Student: The target is a GTPase from Oxalobacteraceae, and its site mixes hydrophobic side chains, arginines and a strand's backbone. How does a nanobody satisfy all three?

The target sequence: MNAPTPTTLVLGADIAAREAAIAARLPRDVPTAIILEGIPTGGSPLDEAMPSLHVARIAPACLCCTGNLTLRVTLNRLLRQRPQRLFISLANAEHLERLRAFLAAPPYDALLVLTQDLHA

The starting nanobody: QVQLQESGGGLVQAGGSLRLSCATSTHLEGFDVVAWFRQAPGKEREFVAVLFLDTDYTDYANSVKNRFTISRDNAKNTVYLQMNSLKPEDTAVYYCAALEYSSGRQFTVRFENWGQGTQVTVSS

A model of the two together, with the target as the first chain:
């Protein structure tokens, strides 16, 4: 049985700042998964290909309108890759407590452990 | 272009059962995920069930757990939703949606292909 994946929520209004904060903290040679809400207007440091990095982008409207389906799909797809680190970047903190409750419920409560939030 | 067609809806008494079908225009192995949603009058569309086609992992909304079962038949390119112990609160238009397989290290999850829906009406 694998240890739960350390999971960091990355918060802030500026999409480029959130993505830069994640990029600065990417572990080397550690399988890492990232969920990004939004698409920046310029390039992103997370667009660089790395063998151990998986990145999913989610349109902002999908989180609010579909009862977390997009997040369920994205998270389950990424977790099949058995990452040892997970970052979730959120544009809108309004739903943060619902997201925490979702991640703390089965099956994710056995798969993930939330770490200190990162405020970009 | 992938096409999805729902069928199997209808009128049923509370406590009854229905099986919905989502027929796809391509082999199921070409999809990562197939999911069911529903929308009741005056409400937002809500998640019901999801099937991950590579592992057969399933997940359900809390409101339907232990009453609904999602499954598939690869030979018929069809995903099913078996709905048991139906309640009036299950009355809605039911939609299926699919996500095509992606093997890349970077991807976007967006359900763009939806059927027209099939009406389920549960009378008391």
């Amino acid at each position: 049985m694998n240890a739960p994946t350390p999971t960091t929520l990355v918060l802030g209004a500026d999409i480029a700042a959130r993505e830069a904060a994640i990029a600065a903290r990417l572990p080397r040679d550690v399988p890492t998964a990232i969920i990004l809400e939004g698409i920046p207007t310029g390039g992103s440091p997370l667009d660089e290909a790395m063998p151990s990095l998986h990145v999913a982008r989610i349109a902002p409207a999908c989180l609010c309108c579909t009862g977390n389906l997009t997040l369920r799909v994205t998270l389950n797809r990424l977790l099949r890759q058995r990452p040892q680190r997970l970052f979730i970047s959120l544009a809108n903190a309004e739903h943060l407590e619902r997201l925490r409750a979702f991640l703390a419920a089965p099956p994710y409560d056995a798969l993930l452990v939330l770490t200190q939030d990162l405020h970009a | 272009q992938v096409q999805l067609q729902e069928s199997g809806g209808g009128l049923v008494q509370a406590g009854g059962s229905l099986r919905l079908s989502c027929a796809t225009s391509t082999h199921l192995e070409g999809f990562d995920v197939v999911a069911w949603f529903r929308q009741a009058p005056g409400k937002e569309r809500e998640f019901v069930a999801v099937l991950f086609l590579d592992t057969d992992y399933t997940d359900y909304a809390n409101s339907v757990k232990n009453r609904f079962t999602i499954s598939r038949d690869n030979a018929k390119n069809t995903v099913y939703l078996q709905m048991n112990s139906l309640k009036p609160e299950d009355t809605a238009v039911y939609y299926c949606a699919a996500l095509e397989y992606s093997s890349g290290r970077q991807f976007t999850v967006r359900f763009e292909n939806w059927g027209q829906g099939t009406q389920v009406t549960v009378s008391s």

Tutor: We can reason from predictions, since every structure and shift in binding here is computed, not measured. Numbering runs sequentially along each chain, not by an antibody scheme. Residues are the nanobody's unless assigned to the target.

Student: What does F107L do in CDR3?

Tutor: Predicted affinity falls. Leucine keeps the backbone hydrogen bonds to target V55 and R57 and the packing against target A56 and R77, but no longer reaches target L78. V109 also loses target V73. The larger ring probably fills this space better.

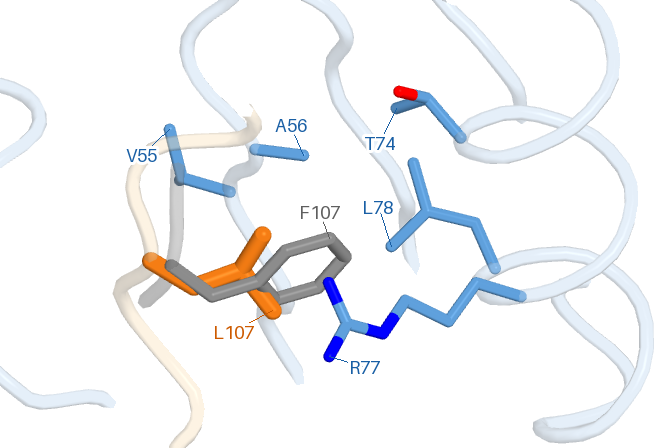
F107L, with the old side chain gray, the new one orange, and target V55, A56, R77 and L78 blue. In every panel, a dashed line is a polar contact in that particular model; the text goes by what most predictions agree on, which may be fewer bonds.

Student: And D32E, A35S, F107M and F111V together?

Tutor: The predicted effect is strongly negative, and no reliable pose emerges. Two interface rings disappear, F107 and F111, the latter from target L69. That may cost hydrophobic packing, though the four changes cannot be separated here.

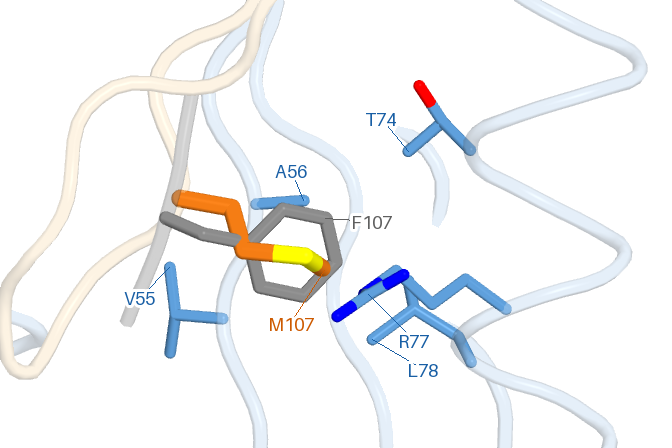
F107M beside target A56, R77 and L78.

Student: How about R105M alone?

Tutor: It is expected to reduce affinity. Methionine still lies against target P51 and H54 and pairs its backbone with target V55, so the contacts don't explain the drop.

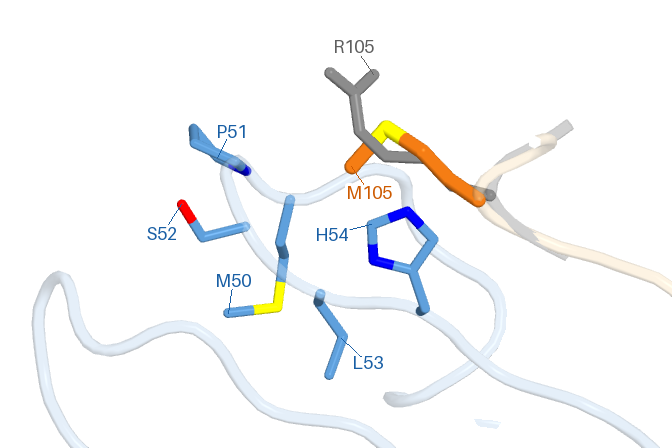
R105M along target M50 to H54.

Student: What about V33I, R105S, F107G and T108A?

Tutor: Predicted affinity falls sharply, leaving the binding mode uncertain. R105 and F107 both pair with the target's strand. Glycine removes a ring and loosens the backbone, which plausibly contributes.

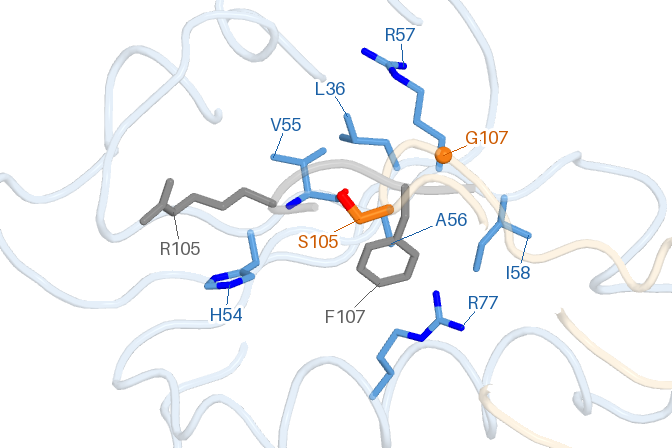
F107G and R105S overlaid on the earlier pose, near target H54 to I58.

Student: Moving to CDR2, what does F52L do?

Tutor: Its predicted effect is negative. Phenylalanine spans V73 and N76 on the target's helix, while leucine retains only the asparagine contact, suggesting that the ring's breadth matters. D32 also loses its salt bridge to target R80.

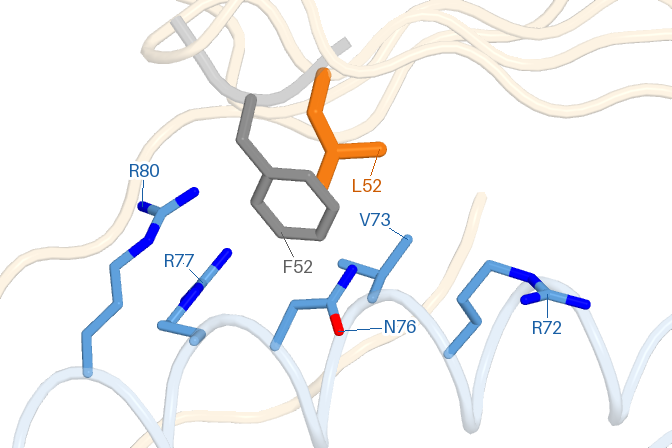
F52L facing target V73, N76 and R80.

Student: And D32F, D54K, Y57T and S102N?

Tutor: Predicted affinity is about unchanged, so the starting design remains the current lead. Salt bridges to target R77 and R80 vanish, but F32 rests against target V73 and R77, and the backbones of N102 and G104 bond to that arginine. Gains and losses may cancel.

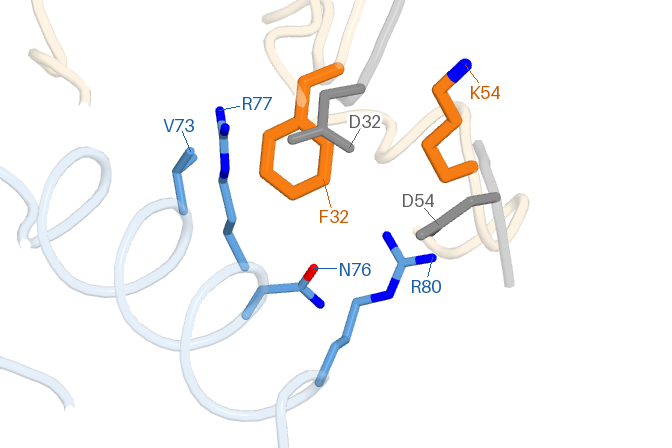
D32F and D54K near target V73, R77 and R80.

Student: What about D32E by itself?

Tutor: Predicted affinity rises, and this becomes the current lead. Either acid at this CDR1 position pairs with target R77 and R80. Glutamate's extra carbon may ease the geometry, but no new contact accounts for the gain.

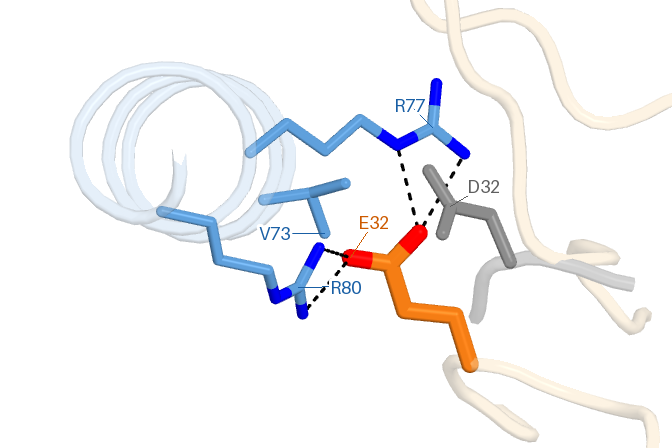
D32E with target V73, R77 and R80.

Student: On that background, what do L99Q and V109T do?

Tutor: They are expected to reduce affinity greatly, with no dependable pose. In the current lead, L99 touches target V73 and V109 sits against target T70, V73 and T74. Burying polar groups on this patch is probably costly.

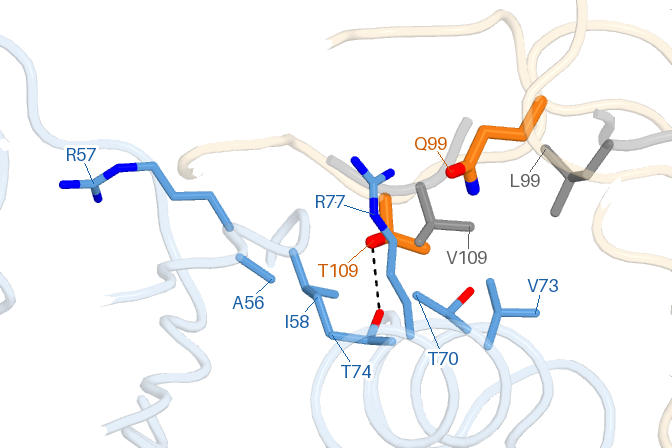
V109T and L99Q near target T70, V73 and T74.

Student: How do Y101K, G104L, R105Y and Q106K fare?

Tutor: The predicted effect is severely negative, and the nanobody cannot be placed confidently. Beforehand, R105 bonds to the backbone of target V55, and Q106 to that of target D47. Rewriting this stretch may disturb its fit along the strand.

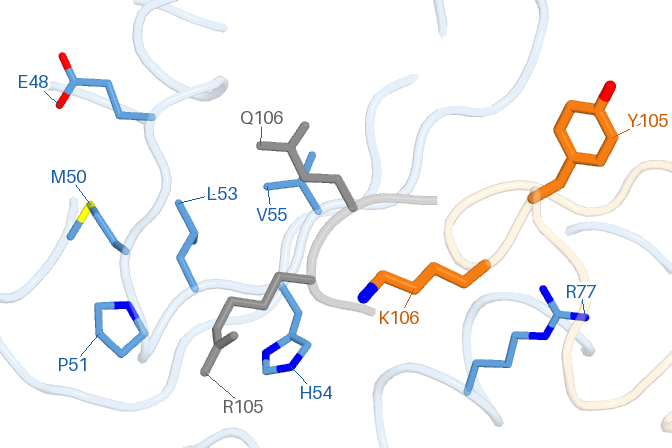
R105Y and Q106K overlaid on the earlier pose, near target P51, H54 and V55.

Student: And F52P, Y57F, S102K and G104L?

Tutor: Predicted affinity falls steeply, without a trustworthy pose. Proline removes the ring lying on target L69, R72 and V73 and constrains the backbone, while Y57F deletes the hydroxyl that probably bonds to target R72. Either could contribute, as could the CDR3 changes.

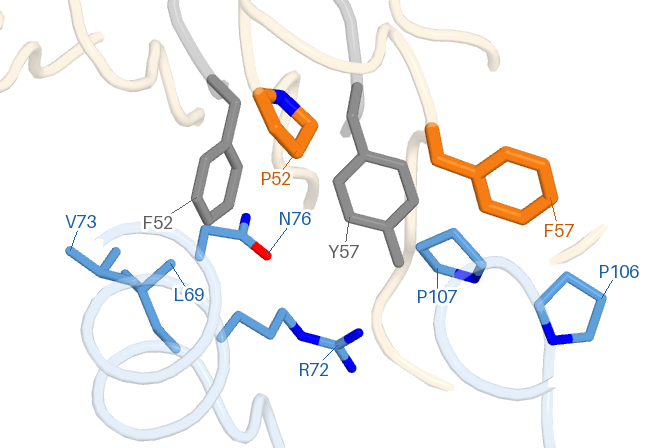
F52P and Y57F beside target L69, R72 and V73.

Student: What happens with S102L and F107Y?

Tutor: The pair is expected to enhance affinity and joins the current lead. Serine only grazes target R77, whereas leucine packs against it, plausibly using arginine's hydrocarbon stem. Y107 keeps both strand hydrogen bonds but packs less widely, and E32 loses its bridge to target R80. Neither change can take the credit alone.

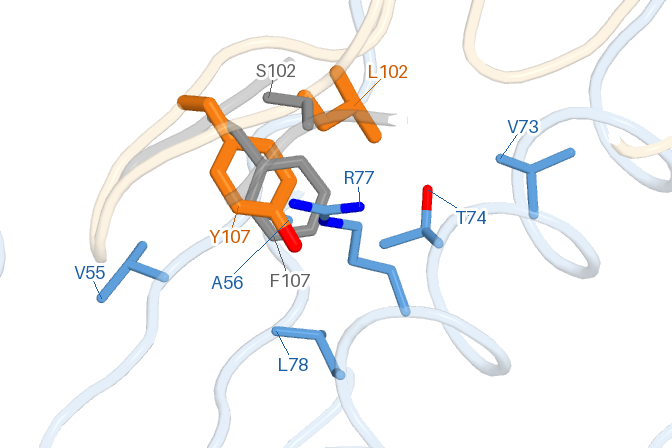
F107Y and S102L around target V55, A56 and R77.

Student: What does L99I do?

Tutor: The predicted effect is roughly neutral, so the change is not kept. Isoleucine sits more snugly against target V73, with no evident benefit.

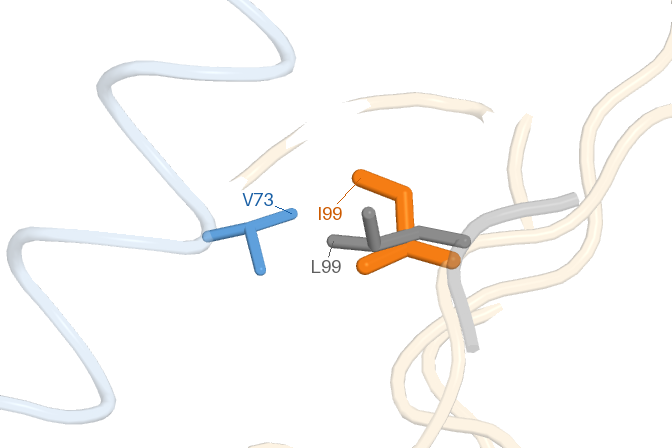
L99I next to target V73.

Student: Suppose L99I comes with T55Y, R105Q and F111Q?

Tutor: Predicted affinity rises, and all four carry forward. Y55 lies against target R80, which threonine hardly reaches, and I99 covers target L69, T70 and V73. Q105 adds hydrogen bonds to the backbone of target P51 and L53, a natural role for an amide. Q111 gives up phenylalanine's contact with target L69. The gains seem to outweigh the losses, but credit belongs to the group.

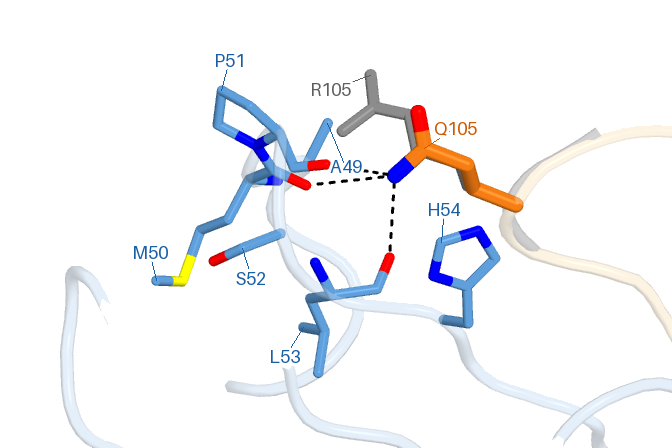
R105Q alongside target M50, P51, L53 and H54.

Student: How about Y57D with T108V?

Tutor: The predicted effect is strongly negative, despite a new salt bridge from D57 to target R80. Valine nearly loses threonine's contact with target R57, and L102 and G104 let go of target R77. The weaker CDR3 contacts may outweigh the added charge pair.

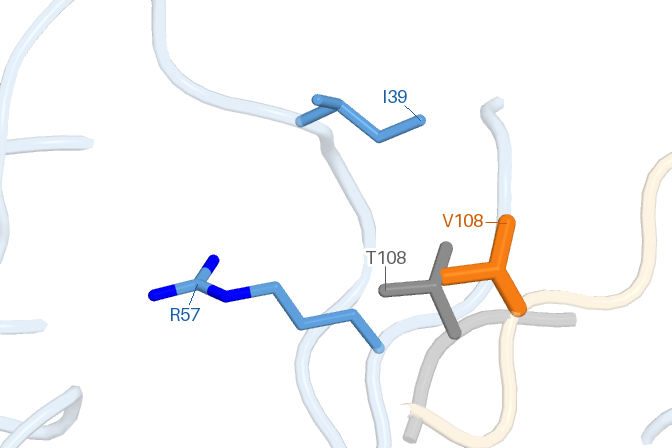
T108V with target I39 and R57.

Student: And F52L, I99L, L102N and Y107D?

Tutor: These are expected to reduce affinity substantially, and no clear pose remains. All four original side chains rest on the target's helix. Aspartate at 107 is one suspect, putting a charge where a ring meets target A56 and R77.

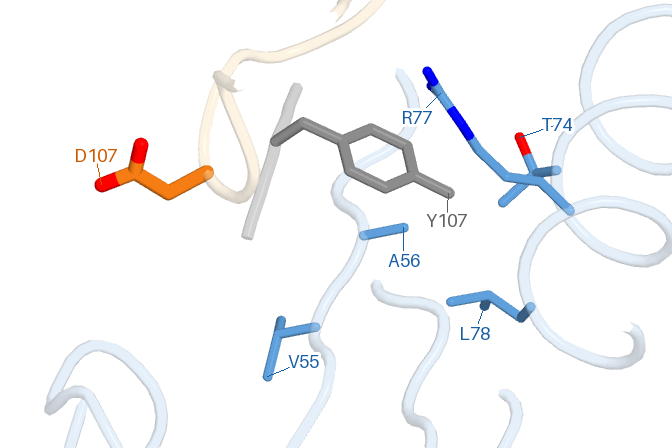
Y107D near target A56, R77 and L78.

Student: What do A98V and E112Y do?

Tutor: Predicted affinity falls a long way. E112 hydrogen-bonds to both the backbone and side chain of target T70, while tyrosine finds no stable partner. Valine also loses alanine's faint contact with target L69. The missing hydrogen bonds are a likely cause, though not an isolated one.

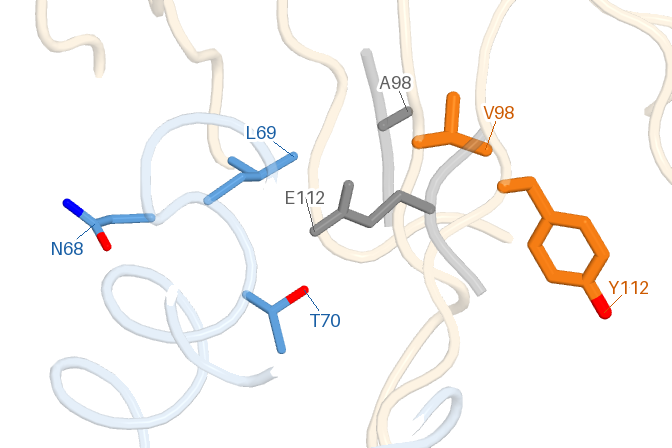
E112Y and A98V by target N68, L69 and T70.

Student: What about S103T?

Tutor: It is expected to reduce affinity markedly. Serine merely brushes target R77, yet with threonine the pose shifts and L102 and G104 lose their hold on that arginine, which D54 now pairs with. A branched side chain may not suit this bend of CDR3.

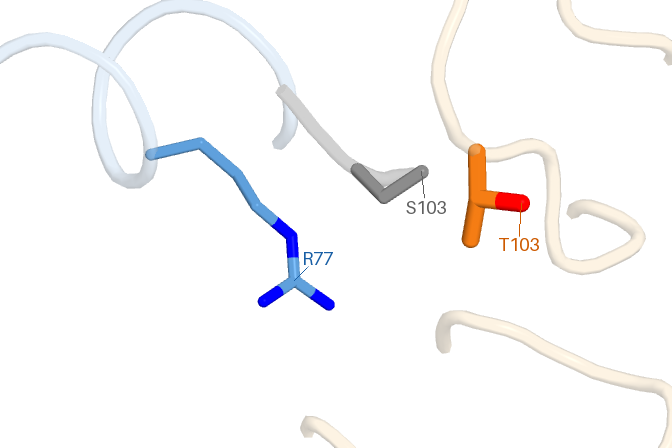
S103T near target R77.

Student: And Y55D with E112K?

Tutor: The predicted effect is heavily negative, with no convincing pose. Aspartate removes the ring from target R80, and lysine cannot accept hydrogen bonds from target T70 as glutamate can. Both losses may matter.

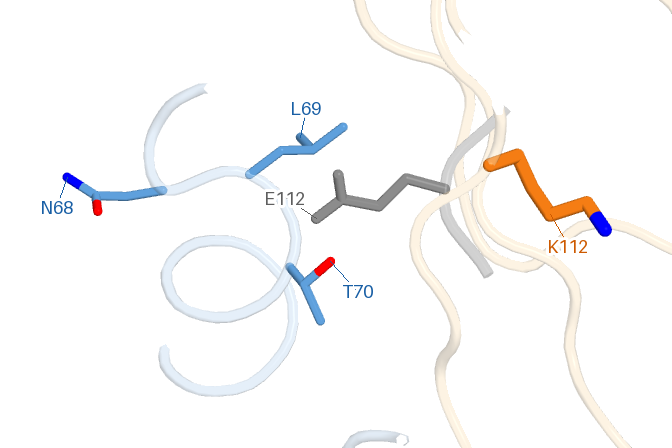
E112K beside target N68, L69 and T70.

Student: Which design is best overall?

Tutor: The one carrying D32E, T55Y, L99I, S102L, R105Q, F107Y and F111Q. Its predicted affinity is far above the starting design's, and its interface is modelled with confidence.

Its sequence: QVQLQESGGGLVQAGGSLRLSCATSTHLEGFEVVAWFRQAPGKEREFVAVLFLDYDYTDYANSVKNRFTISRDNAKNTVYLQMNSLKPEDTAVYYCAAIEYLSGQQYTVRQENWGQGTQVTVSS

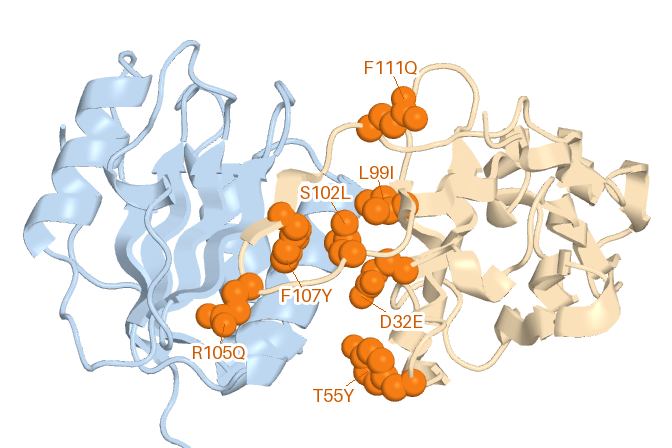
The whole final complex, with the target pale blue, the nanobody pale orange and the changed side chains as orange spheres.

Student: So what does this target want from a binder?

Tutor: The predictions favor a CDR3 whose backbone at 105, 107 and 109 pairs with target V55, R57 and A59. Position 107 appears to need an aromatic ring, and 105 a polar side chain able to bond to nearby target backbone. Hydrophobic F52, I99 and V109 cover the helix around target L69, T70 and V73, with E112 bonding to target T70. The target's arginines take both charge and packing: E32 and L102 meet target R77, and Y55 meets target R80.

Single changes argue against leucine at 52 or 107, methionine at 105 and threonine at 103. Less certainly, combined changes warn against polar residues at 99 and 109, replacing E112, or gaining a salt bridge at the expense of CDR3's hold on target R77.